The starting design is a 65-residue minibinder whose three helices lie across a helix and the neighbouring strands and loops of bone morphogenetic protein 1 from stony corals (Scleractinia). All structures and binding changes described here are computational predictions, not experimental observations.

Target sequence: MGRRNGTTAIFLIVTSFLYQSSLASLCNRYGLSFLSKSYSDQWLTSPSYPYNYPPYSNCLWSLQRPSSVYAVRLTFNFFSLESKTSCTDDYVEIRDGDLHSTSKLIGKFCGSRLPPRIVSNYKYIFIKFVSDSDYYPVMRKFSATFRAVLPVRTPASAHRTVHFSTTTTYS

Starting binder sequence: DQKFSRKEIKEILKEALKQMKARGKSKDQRRQLLLQLYYQLMEQSGLPASMDEFNQHLDDIGHNQ

In silico complex, binder last:
């Protein structure tokens, strides 16, 4: 028999993923997985914002700077997640860098303390939001904005106006 | 849970692209779903994921063509 079982297994893996993505769209219907570039303020929120986020959320964001001369700045405006233990149930995980767990961990956040404002040192900021199966009736949501910023001021020799344009964009 | 090699993950992404196109998903939708699948498989397999590798896979499997 020359038919490869790997081909059938791959087909079923993909079919199952696509089925689960349509069913698990509690996060995907209200929260987003996306790759984003930003030159102006963009919103990043928990699913169903301004309502409480649903259980079983699994959201991924990768925020990419427009070019190497910029950084991405992420600022939380509101933050309230269920807190049970060391953020083992509901959490926002933020890394300065790429998708992988070896990227610099900025923090794993839950509860109601606002995460710090973050300015990227690398091409990407990675953000993961997870909520578990438990319903908790207290307010549960978060809201943030992100945008491109210039991370370094050049001394007096940098009187060029080119560096200021992105911080004045209104939209 | 089954672990996959990087080559196997690329093959899974190629099949996923085929099925997403057959379902009429837009280019942006396909990219987002492929990223989710890539991340899930890399984490399950204990392999370091990166956006650069992911983008290279998309080029290799024809997503951008």
């Amino acid at each position: 028999m020359g038919r490869r079982n790997g081909t059938t297994a791959i087909f079923l893996i993909v079919t199952s993923f696509l089925y689960q993505s349509s069913l698990a769209s509690l996060c995907n219907r209200y929260g987003l997985s996306f790759l984003s570039k930003s030159y102006s303020d963009q919103w990043l929120t928990s699913p169903s914002y301004p309502y409480n986020y649903p259980p079983y959320s699994n959201c991924l964001w990768s925020l990419q700077r427009p070019s190497s001369v910029y950084a991405v700045r992420l600022t939380f405006n509101f933050f309230s997640l269920e807190s049970k233990t060391s953020c083992t149930d509901d959490y926002v995980e933020i890394r300065d860098g790429d998708l992988h767990s070896t990227s610099k961990l900025i923090g794993k956040f839950c509860g109601s303390r606002l995460p710090p404002r973050i300015v990227s040192n690398y091409k990407y900021i990675f953000i993961k939001f997870v909520s578990d199966s438990d319903y908790y009736p207290v307010m549960r949501k978060f809201s943030a904005t992100f945008r491109a910023v210039l991370p370094v001021r050049t001394p007096a020799s940098a009187h060029r106006t080119v560096h200021f344009s992105t911080t004045t964009t209104y939209s | 849970d089954q672990k996959f090699s990087r080559k196997e993950i690329k093959e899974i992404l190629k099949e996923a692209l085929k099925q997403m196109k057959a379902r009429g998903k837009s280019k942006d939708q396909r990219r987002q779903l492929l990223l989710q699948l890539y991340y899930q498989l890399m984490e399950q397999s204990g392999l370091p994921a990166s956006m650069d590798e992911f983008n290279q896979h998309l080029d290799d499997i024809g997503h951008n063509q």

The binder's first helix lays Ile12, Glu15, Ala16, Gln19 and Met20 along a hydrophobic face of the target helix, formed by Ile10, Phe11, Ile13, Val14 and Leu18. Its second helix sets Leu33 and Leu37 against target Phe17, and Tyr39 against target Leu60, Leu99 and Phe126. From its third helix, Met51 rests on target Asp98, Leu99 and Tyr124, while Asp52 forms a salt bridge with target Lys123.

The predicted affinity conferred by the binder substitutions E11A, A16G and Q40M exceeds that of the starting design. Binder Gln40 only grazes target Phe17, whereas methionine packs against the ring, a natural partner for its flexible, nonpolar side chain. Binder position 11 remains marginal, and Gly16 gives up most of the contact with target Val14. Met40 is thus the likeliest contributor, although it is not tested alone. This mutant becomes the template, the design on which further substitutions are made.

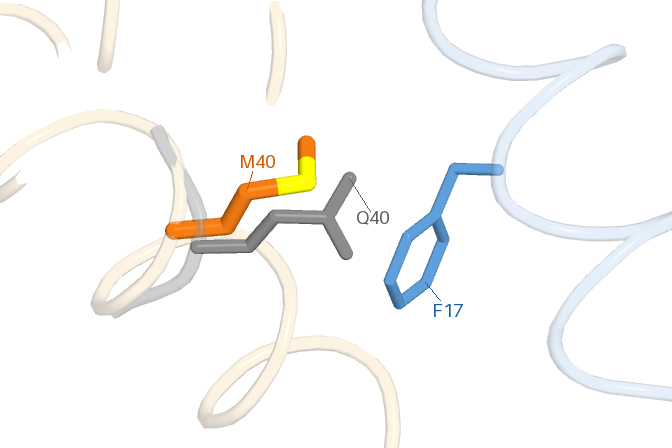
Q40M beside target Phe17, with the old side chain in gray, the new one in orange and the target in blue. Only one of the repeated predictions is pictured each time, with dashes for its possible hydrogen bonds; the text counts only contacts that most of the models share.

As for I12R, E15L, D28Q and L35V, this mutant is predicted to bind far more loosely than the template. Binder Arg12 keeps target Ile10 but loses Ile13, and its charge probably suits that hydrophobic face poorly. Binder Leu15 retains the glutamate's partners. Gln28 trades packing on target Tyr30 for a hydrogen bond to the target's Arg29 backbone, and Val35 meets target Leu32 instead of Leu60. The template is kept.

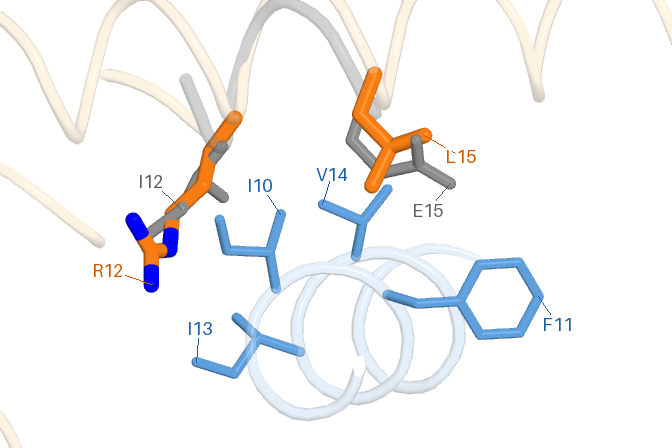
E15L and I12R with target Ile10, Phe11, Ile13 and Val14.

Per the model, binding after Q32W, L35H and M51H moves sharply downward. In the template, binder Gln32 touches target Tyr30, Leu35 touches target Leu60, and Met51 lies against target Ser62, Leu99 and Tyr124. The mutant cannot be placed reliably, so its contacts are unknown. Polar histidine rings may be poor replacements for nonpolar packing residues.

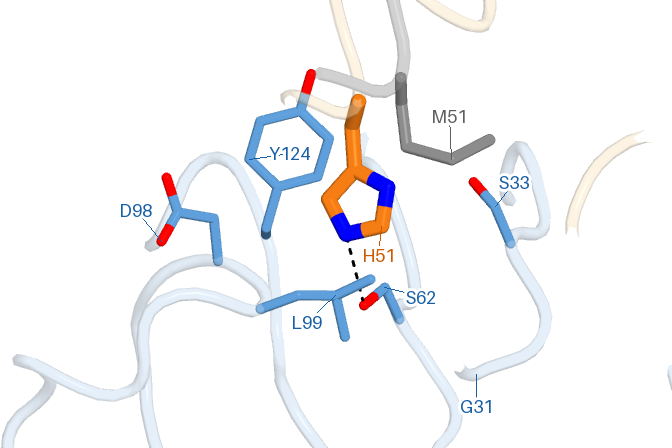
M51H with target Gly31, Ser33, Ser62, Asp98, Leu99 and Tyr124.

The modelled grip of the K25Y, L35F, Y39R and P48E mutant tightens, and the binder shifts on the target. Its Phe35 leaves target Leu60 to lie over Gly31, Leu32, Ser33 and Leu99, where glycine plausibly leaves room for a flat ring. Binder Arg39 abandons the tyrosine's contacts, instead lying against target Tyr30 and hydrogen bonding to its backbone. Binder Tyr25 reaches target Leu23, where lysine had no lasting partner, and Glu48 stays on target His100. Elsewhere, binder Gln29 gains target Leu23 and binder Arg31 bonds to target Ser33 and Gln64, while binder Ala49 lets go of target Leu99 and His100. The gain may belong to the whole rearrangement, and all four substitutions enter the template.

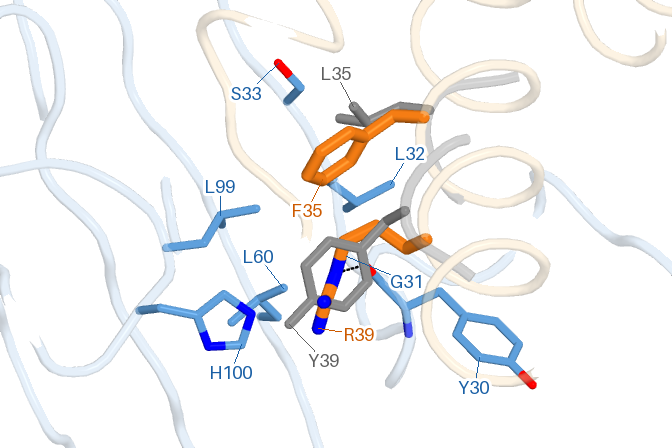
Y39R and L35F with target Tyr30, Gly31, Leu32, Ser33, Leu60 and Leu99.

The short version for D1L and H57F is that better binding is predicted. Neither binder position has a stable target contact before or after, so the interface offers no explanation. Both substitutions are carried forward.

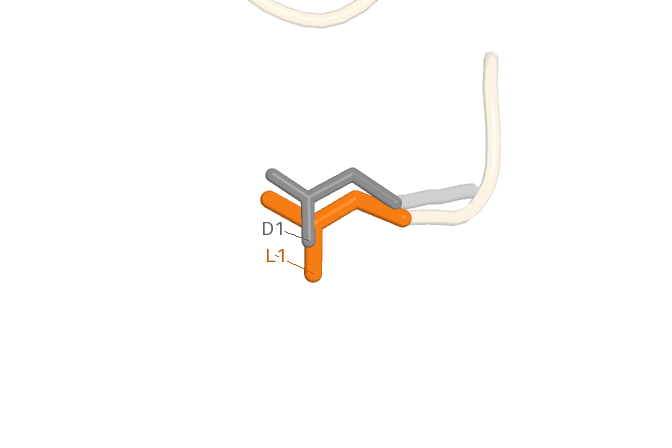
D1L, with no target residue near enough to be drawn.

The computed affinity conferred by Q32L and F35P trails far behind that of the template, and no dependable complex emerges. Leucine cannot reproduce the side-chain hydrogen bond from binder Gln32 to the backbone of target Ser33. Proline removes the ring covering target Gly31 to Ser33 and, lacking a backbone NH, probably disturbs the binder's second helix.

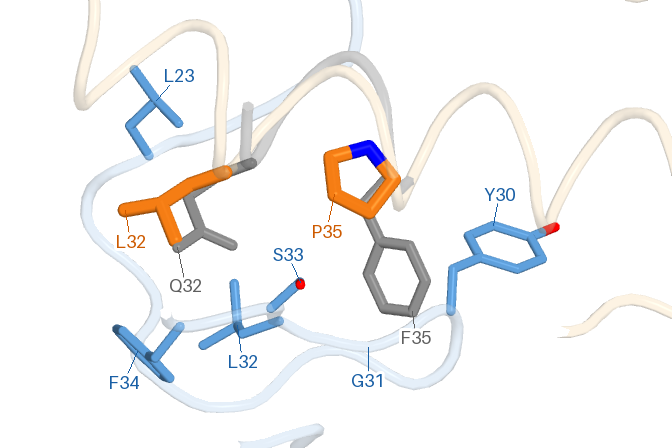
Q32L and F35P, laid onto the template's pose, with target Leu23 and Tyr30 to Phe34.

With L33I, L37F and E43Q, the binder is expected to hold the target much more loosely. Its Ile33 keeps target Phe17 but misses Leu23, as binder Tyr25 and Gln29 now do too. Neutral Gln43 forfeits the salt bridge to target Arg29. Binder Phe37 extends beyond target Phe17 to Ile13 and Val14, but binder Ile12 loses that Ile13 contact, suggesting that the ring displaces existing packing.

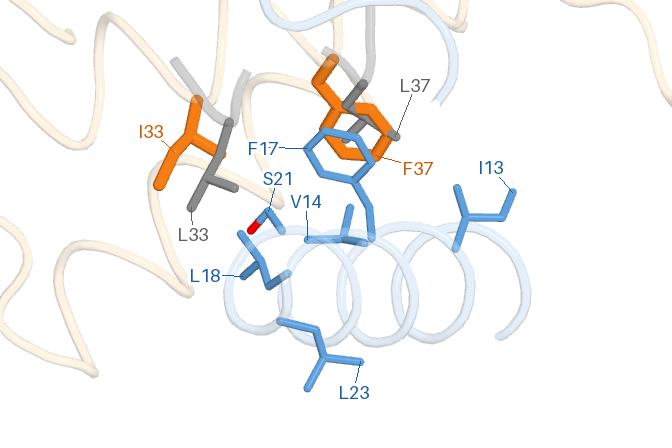
L33I and L37F with target Ile13, Val14, Phe17 and Leu23.

According to the model, F35A with L37F sends binding steeply downward. Binder Ala35 reaches only target Ser33, releasing Gly31 and Leu32, and binder Gln32 loses its bond to the target backbone. Phe37 again spreads over the target helix, and binder Glu43 gains a hydrogen bond to target Tyr30. Losing the ring at position 35 is a plausible cause, but L37F is shared with the previous mutant and may carry its own cost.

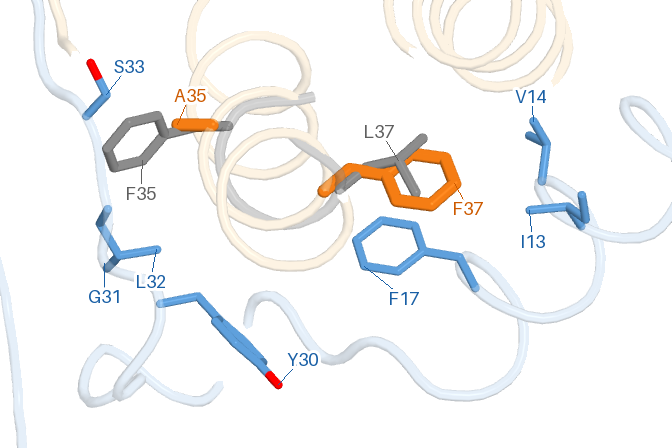
F35A and L37F with target Ile13, Val14, Phe17 and Tyr30 to Ser33.

The predicted grip of the G16M and F35L mutant loosens greatly. Binder Leu35 holds target Leu32 and Ser33 but not Gly31, hinting that hydrophobicity alone does not replace the ring. Binder Met16 reaches target Val14 and Phe17 where glycine made little contact, yet binder Gln36 loses its place on Phe17, so the added bulk may crowd the site.

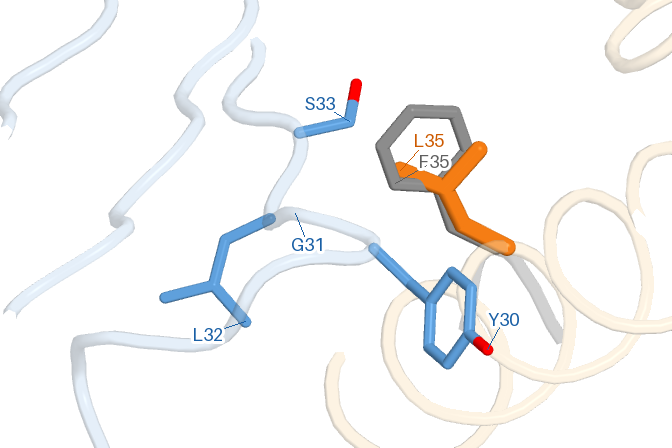
F35L with target Tyr30, Gly31, Leu32 and Ser33.

For M20V, Y25Q and M40L, the prediction in brief is much worse binding. Binder Met40 spans target Phe17 and Tyr30, whereas the shorter, branched leucine reaches only Phe17. Binder Gln25 lacks the tyrosine's contact with target Leu23, and binder Arg31 loses hydrogen bonds to target Ser33 and Gln64. Val20 still meets target Leu18, which makes the other substitutions the stronger suspects.

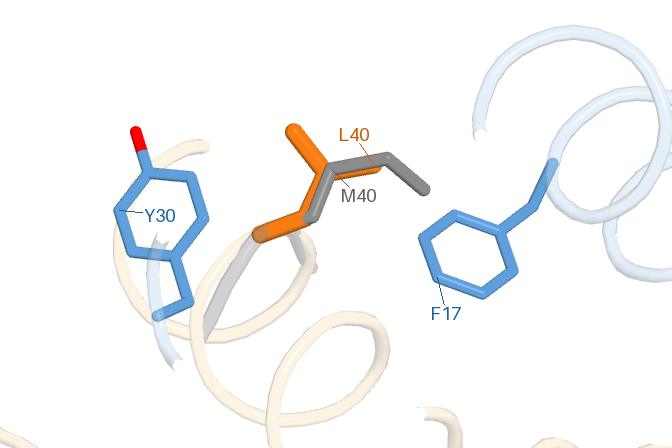
M40L with target Phe17 and Tyr30.

The affinity expected from E15W, Q32I and L33V trails that of the template. Despite its size, binder Trp15 touches only target Phe11, where glutamate also lay along Ile10 and Val14. Binder Val33 falls short of target Phe17 and Leu23, and Ile32 exchanges target Leu32 and the Ser33 hydrogen bond for packing on Phe34. A new salt bridge from binder Asp28 to target Lys37 apparently does not compensate.

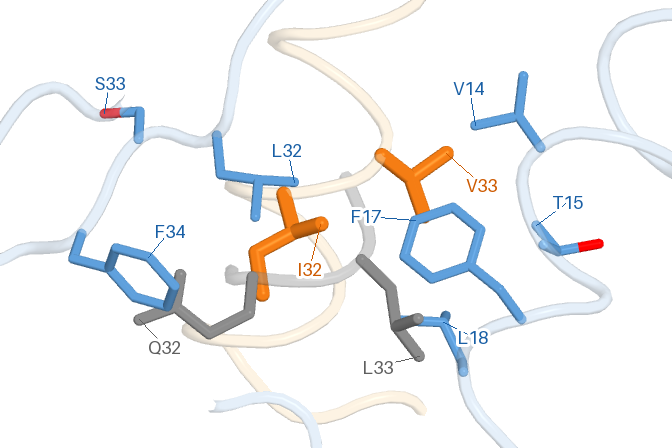
Q32I and L33V with target Phe17, Leu32, Ser33 and Phe34.

In the case of Q19K, L33R and R39K, the mutant is computed to bind far more loosely, and its placement is uncertain. Binder Gln19 hydrogen bonds to target Thr15 and the Phe11 backbone, an arrangement that lysine may not reproduce. Arg33 would bring charge to the hydrophobic target Phe17 and Leu23, and Lys39 lacks the flat guanidinium group that arginine offers target Tyr30.

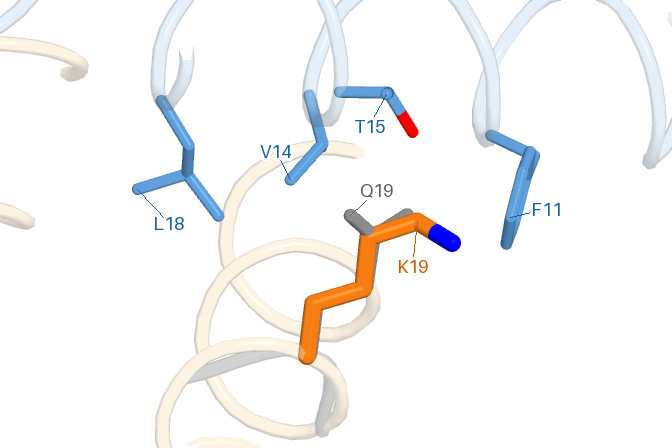
Q19K, laid onto the template's pose, with target Phe11, Val14, Thr15 and Leu18.

Per the model, binding after L1D, R39F and M51N falls far below the template's. Binder Phe39 cannot make arginine's hydrogen bond to target Tyr30 and turns to target Leu60 and Leu99, while binder Tyr25 and Gln29 lose target Leu23. Binder Asn51 keeps methionine's partners and hydrogen bonds to target Ser62. New polar contacts with target Ser101 and Lys128 do not rescue the mutant. L1D touches nothing steadily, but reverses part of an earlier favorable pair and may also matter.

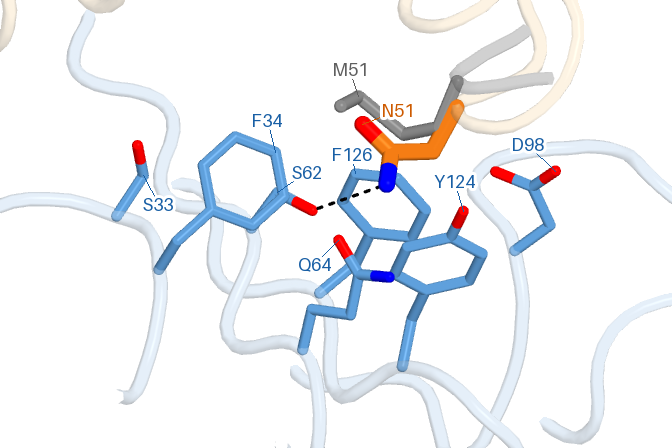
M51N with target Ser62, Gln64, Asp98 and Tyr124.

The computed grip of the Y25K, F35M and M40Q mutant slackens severely. Binder Lys25 loses target Leu23, and Gln40 leaves target Tyr30 and only brushes Phe17. The binder shifts, its Met35 settling on target Leu60 and Leu99, near the site of the original leucine. This supports the inference that Tyr25, Phe35 and Met40 help maintain the template's pose, without separating their roles.

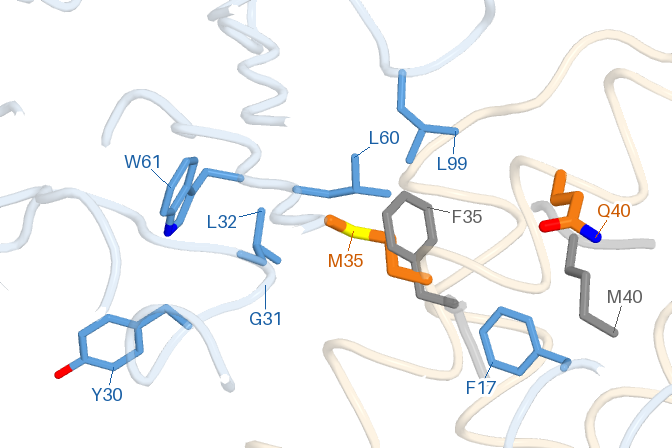
F35M and M40Q with target Phe17, Tyr30, Gly31, Leu32, Leu60 and Leu99.

In short, E15K, M40I and M51W are predicted to make binding far worse. Without a trustworthy pose, explanations are tentative. Isoleucine may lack the reach to span target Phe17 and Tyr30, tryptophan may overfill the space by target Ser62, Asp98 and Tyr124, and lysine reverses the charge beside the target helix.

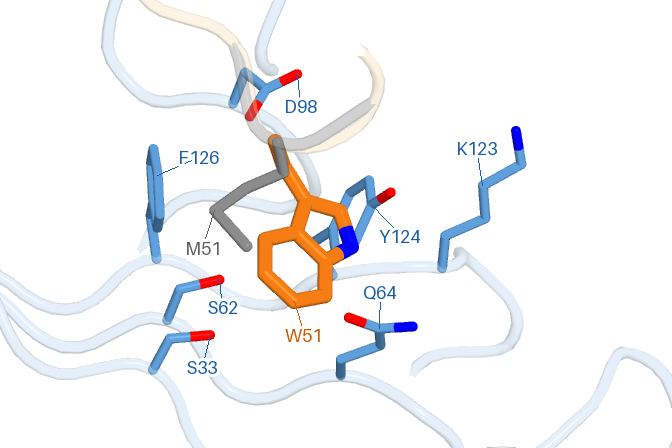
M51W, laid onto the template's pose, with target Ser62, Gln64, Asp98 and Tyr124.

The modelled affinity conferred by L33W, M40L and S50K falls far short of the template's, again without a reliable complex. Binder Ser50 hardly engages target Asp98, so suspicion rests mainly on the other substitutions. Tryptophan may be too large for leucine's place against target Phe17 and Leu23, and Leu40 has already missed target Tyr30 in another mutant.

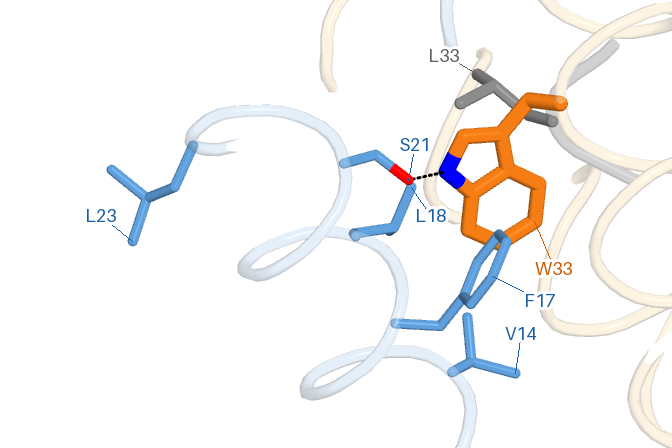
L33W with target Val14, Phe17, Leu18, Ser21 and Leu23.

As for E15I, R31Y, L33F and D52E, the mutant is predicted to bind much more loosely, and no clear pose is found. Tyrosine is unlikely to duplicate the hydrogen bonds from binder Arg31 to target Ser33 and Gln64. Glutamate keeps the charge of binder Asp52 but may overshoot target Lys123 and Tyr124. Binder Phe33 and Ile15 also reshape side chains that lie against the target helix, so no single cause can be assigned.

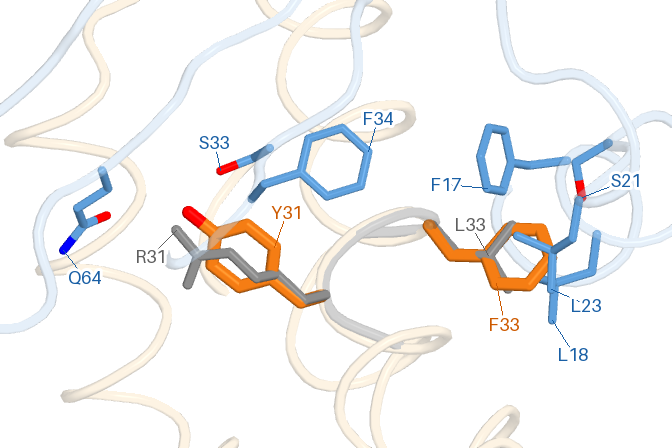
L33F and R31Y, laid onto the template's pose, with target Phe17, Leu23, Ser33 and Gln64.

The best design overall is the template carrying D1L, E11A, A16G, K25Y, L35F, Y39R, Q40M, P48E and H57F. It is predicted to bind far better than the starting design, and its interface is modelled with confidence.

Final binder sequence: LQKFSRKEIKAILKEGLKQMKARGYSKDQRRQLLFQLYRMLMEQSGLEASMDEFNQFLDDIGHNQ

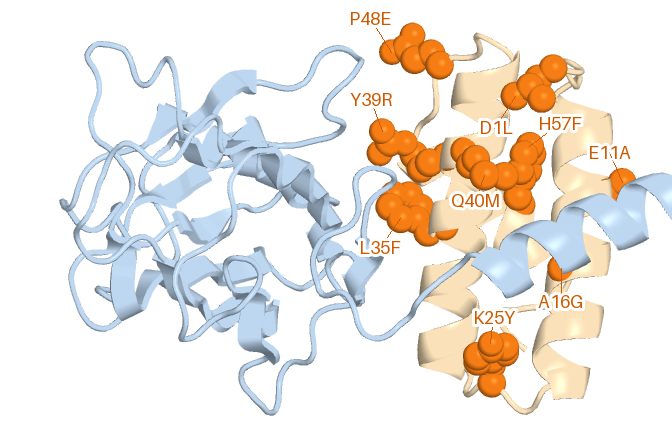
The final complex, with the target in pale blue, the binder in pale orange and the side chains that differ from the start as orange spheres.

The predictions favor a binder whose second helix links the target's hydrophobic helix to its Arg29 to Ser33 segment, though each preference is inferred from substitutions made in groups. For packing, they favor leucine at binder position 33 against target Phe17 and Leu23, a long, flexible methionine at 40 across target Phe17 and Tyr30, a phenyl ring at 35 over target Gly31 to Ser33, and tyrosine at 25 on target Leu23. Around these, binder Arg31, Gln32 and Arg39 supply hydrogen bonds to the target backbone, and Glu43 pairs with target Arg29. Binder Ile12, Glu15 and Gln19 hold the target helix on one flank, while Met51 and Asp52 hold the region of target Asp98, Lys123 and Tyr124 on the other. The predictions disfavor charge at binder positions 12 and 33, branching near the backbone or extra bulk at 33, a ring at 37, shorter side chains at 40, and any tested replacement of Phe35, Arg39 or Met51. Above all, they discourage buying new contacts at the cost of those with target Leu23, Tyr30 and Gly31.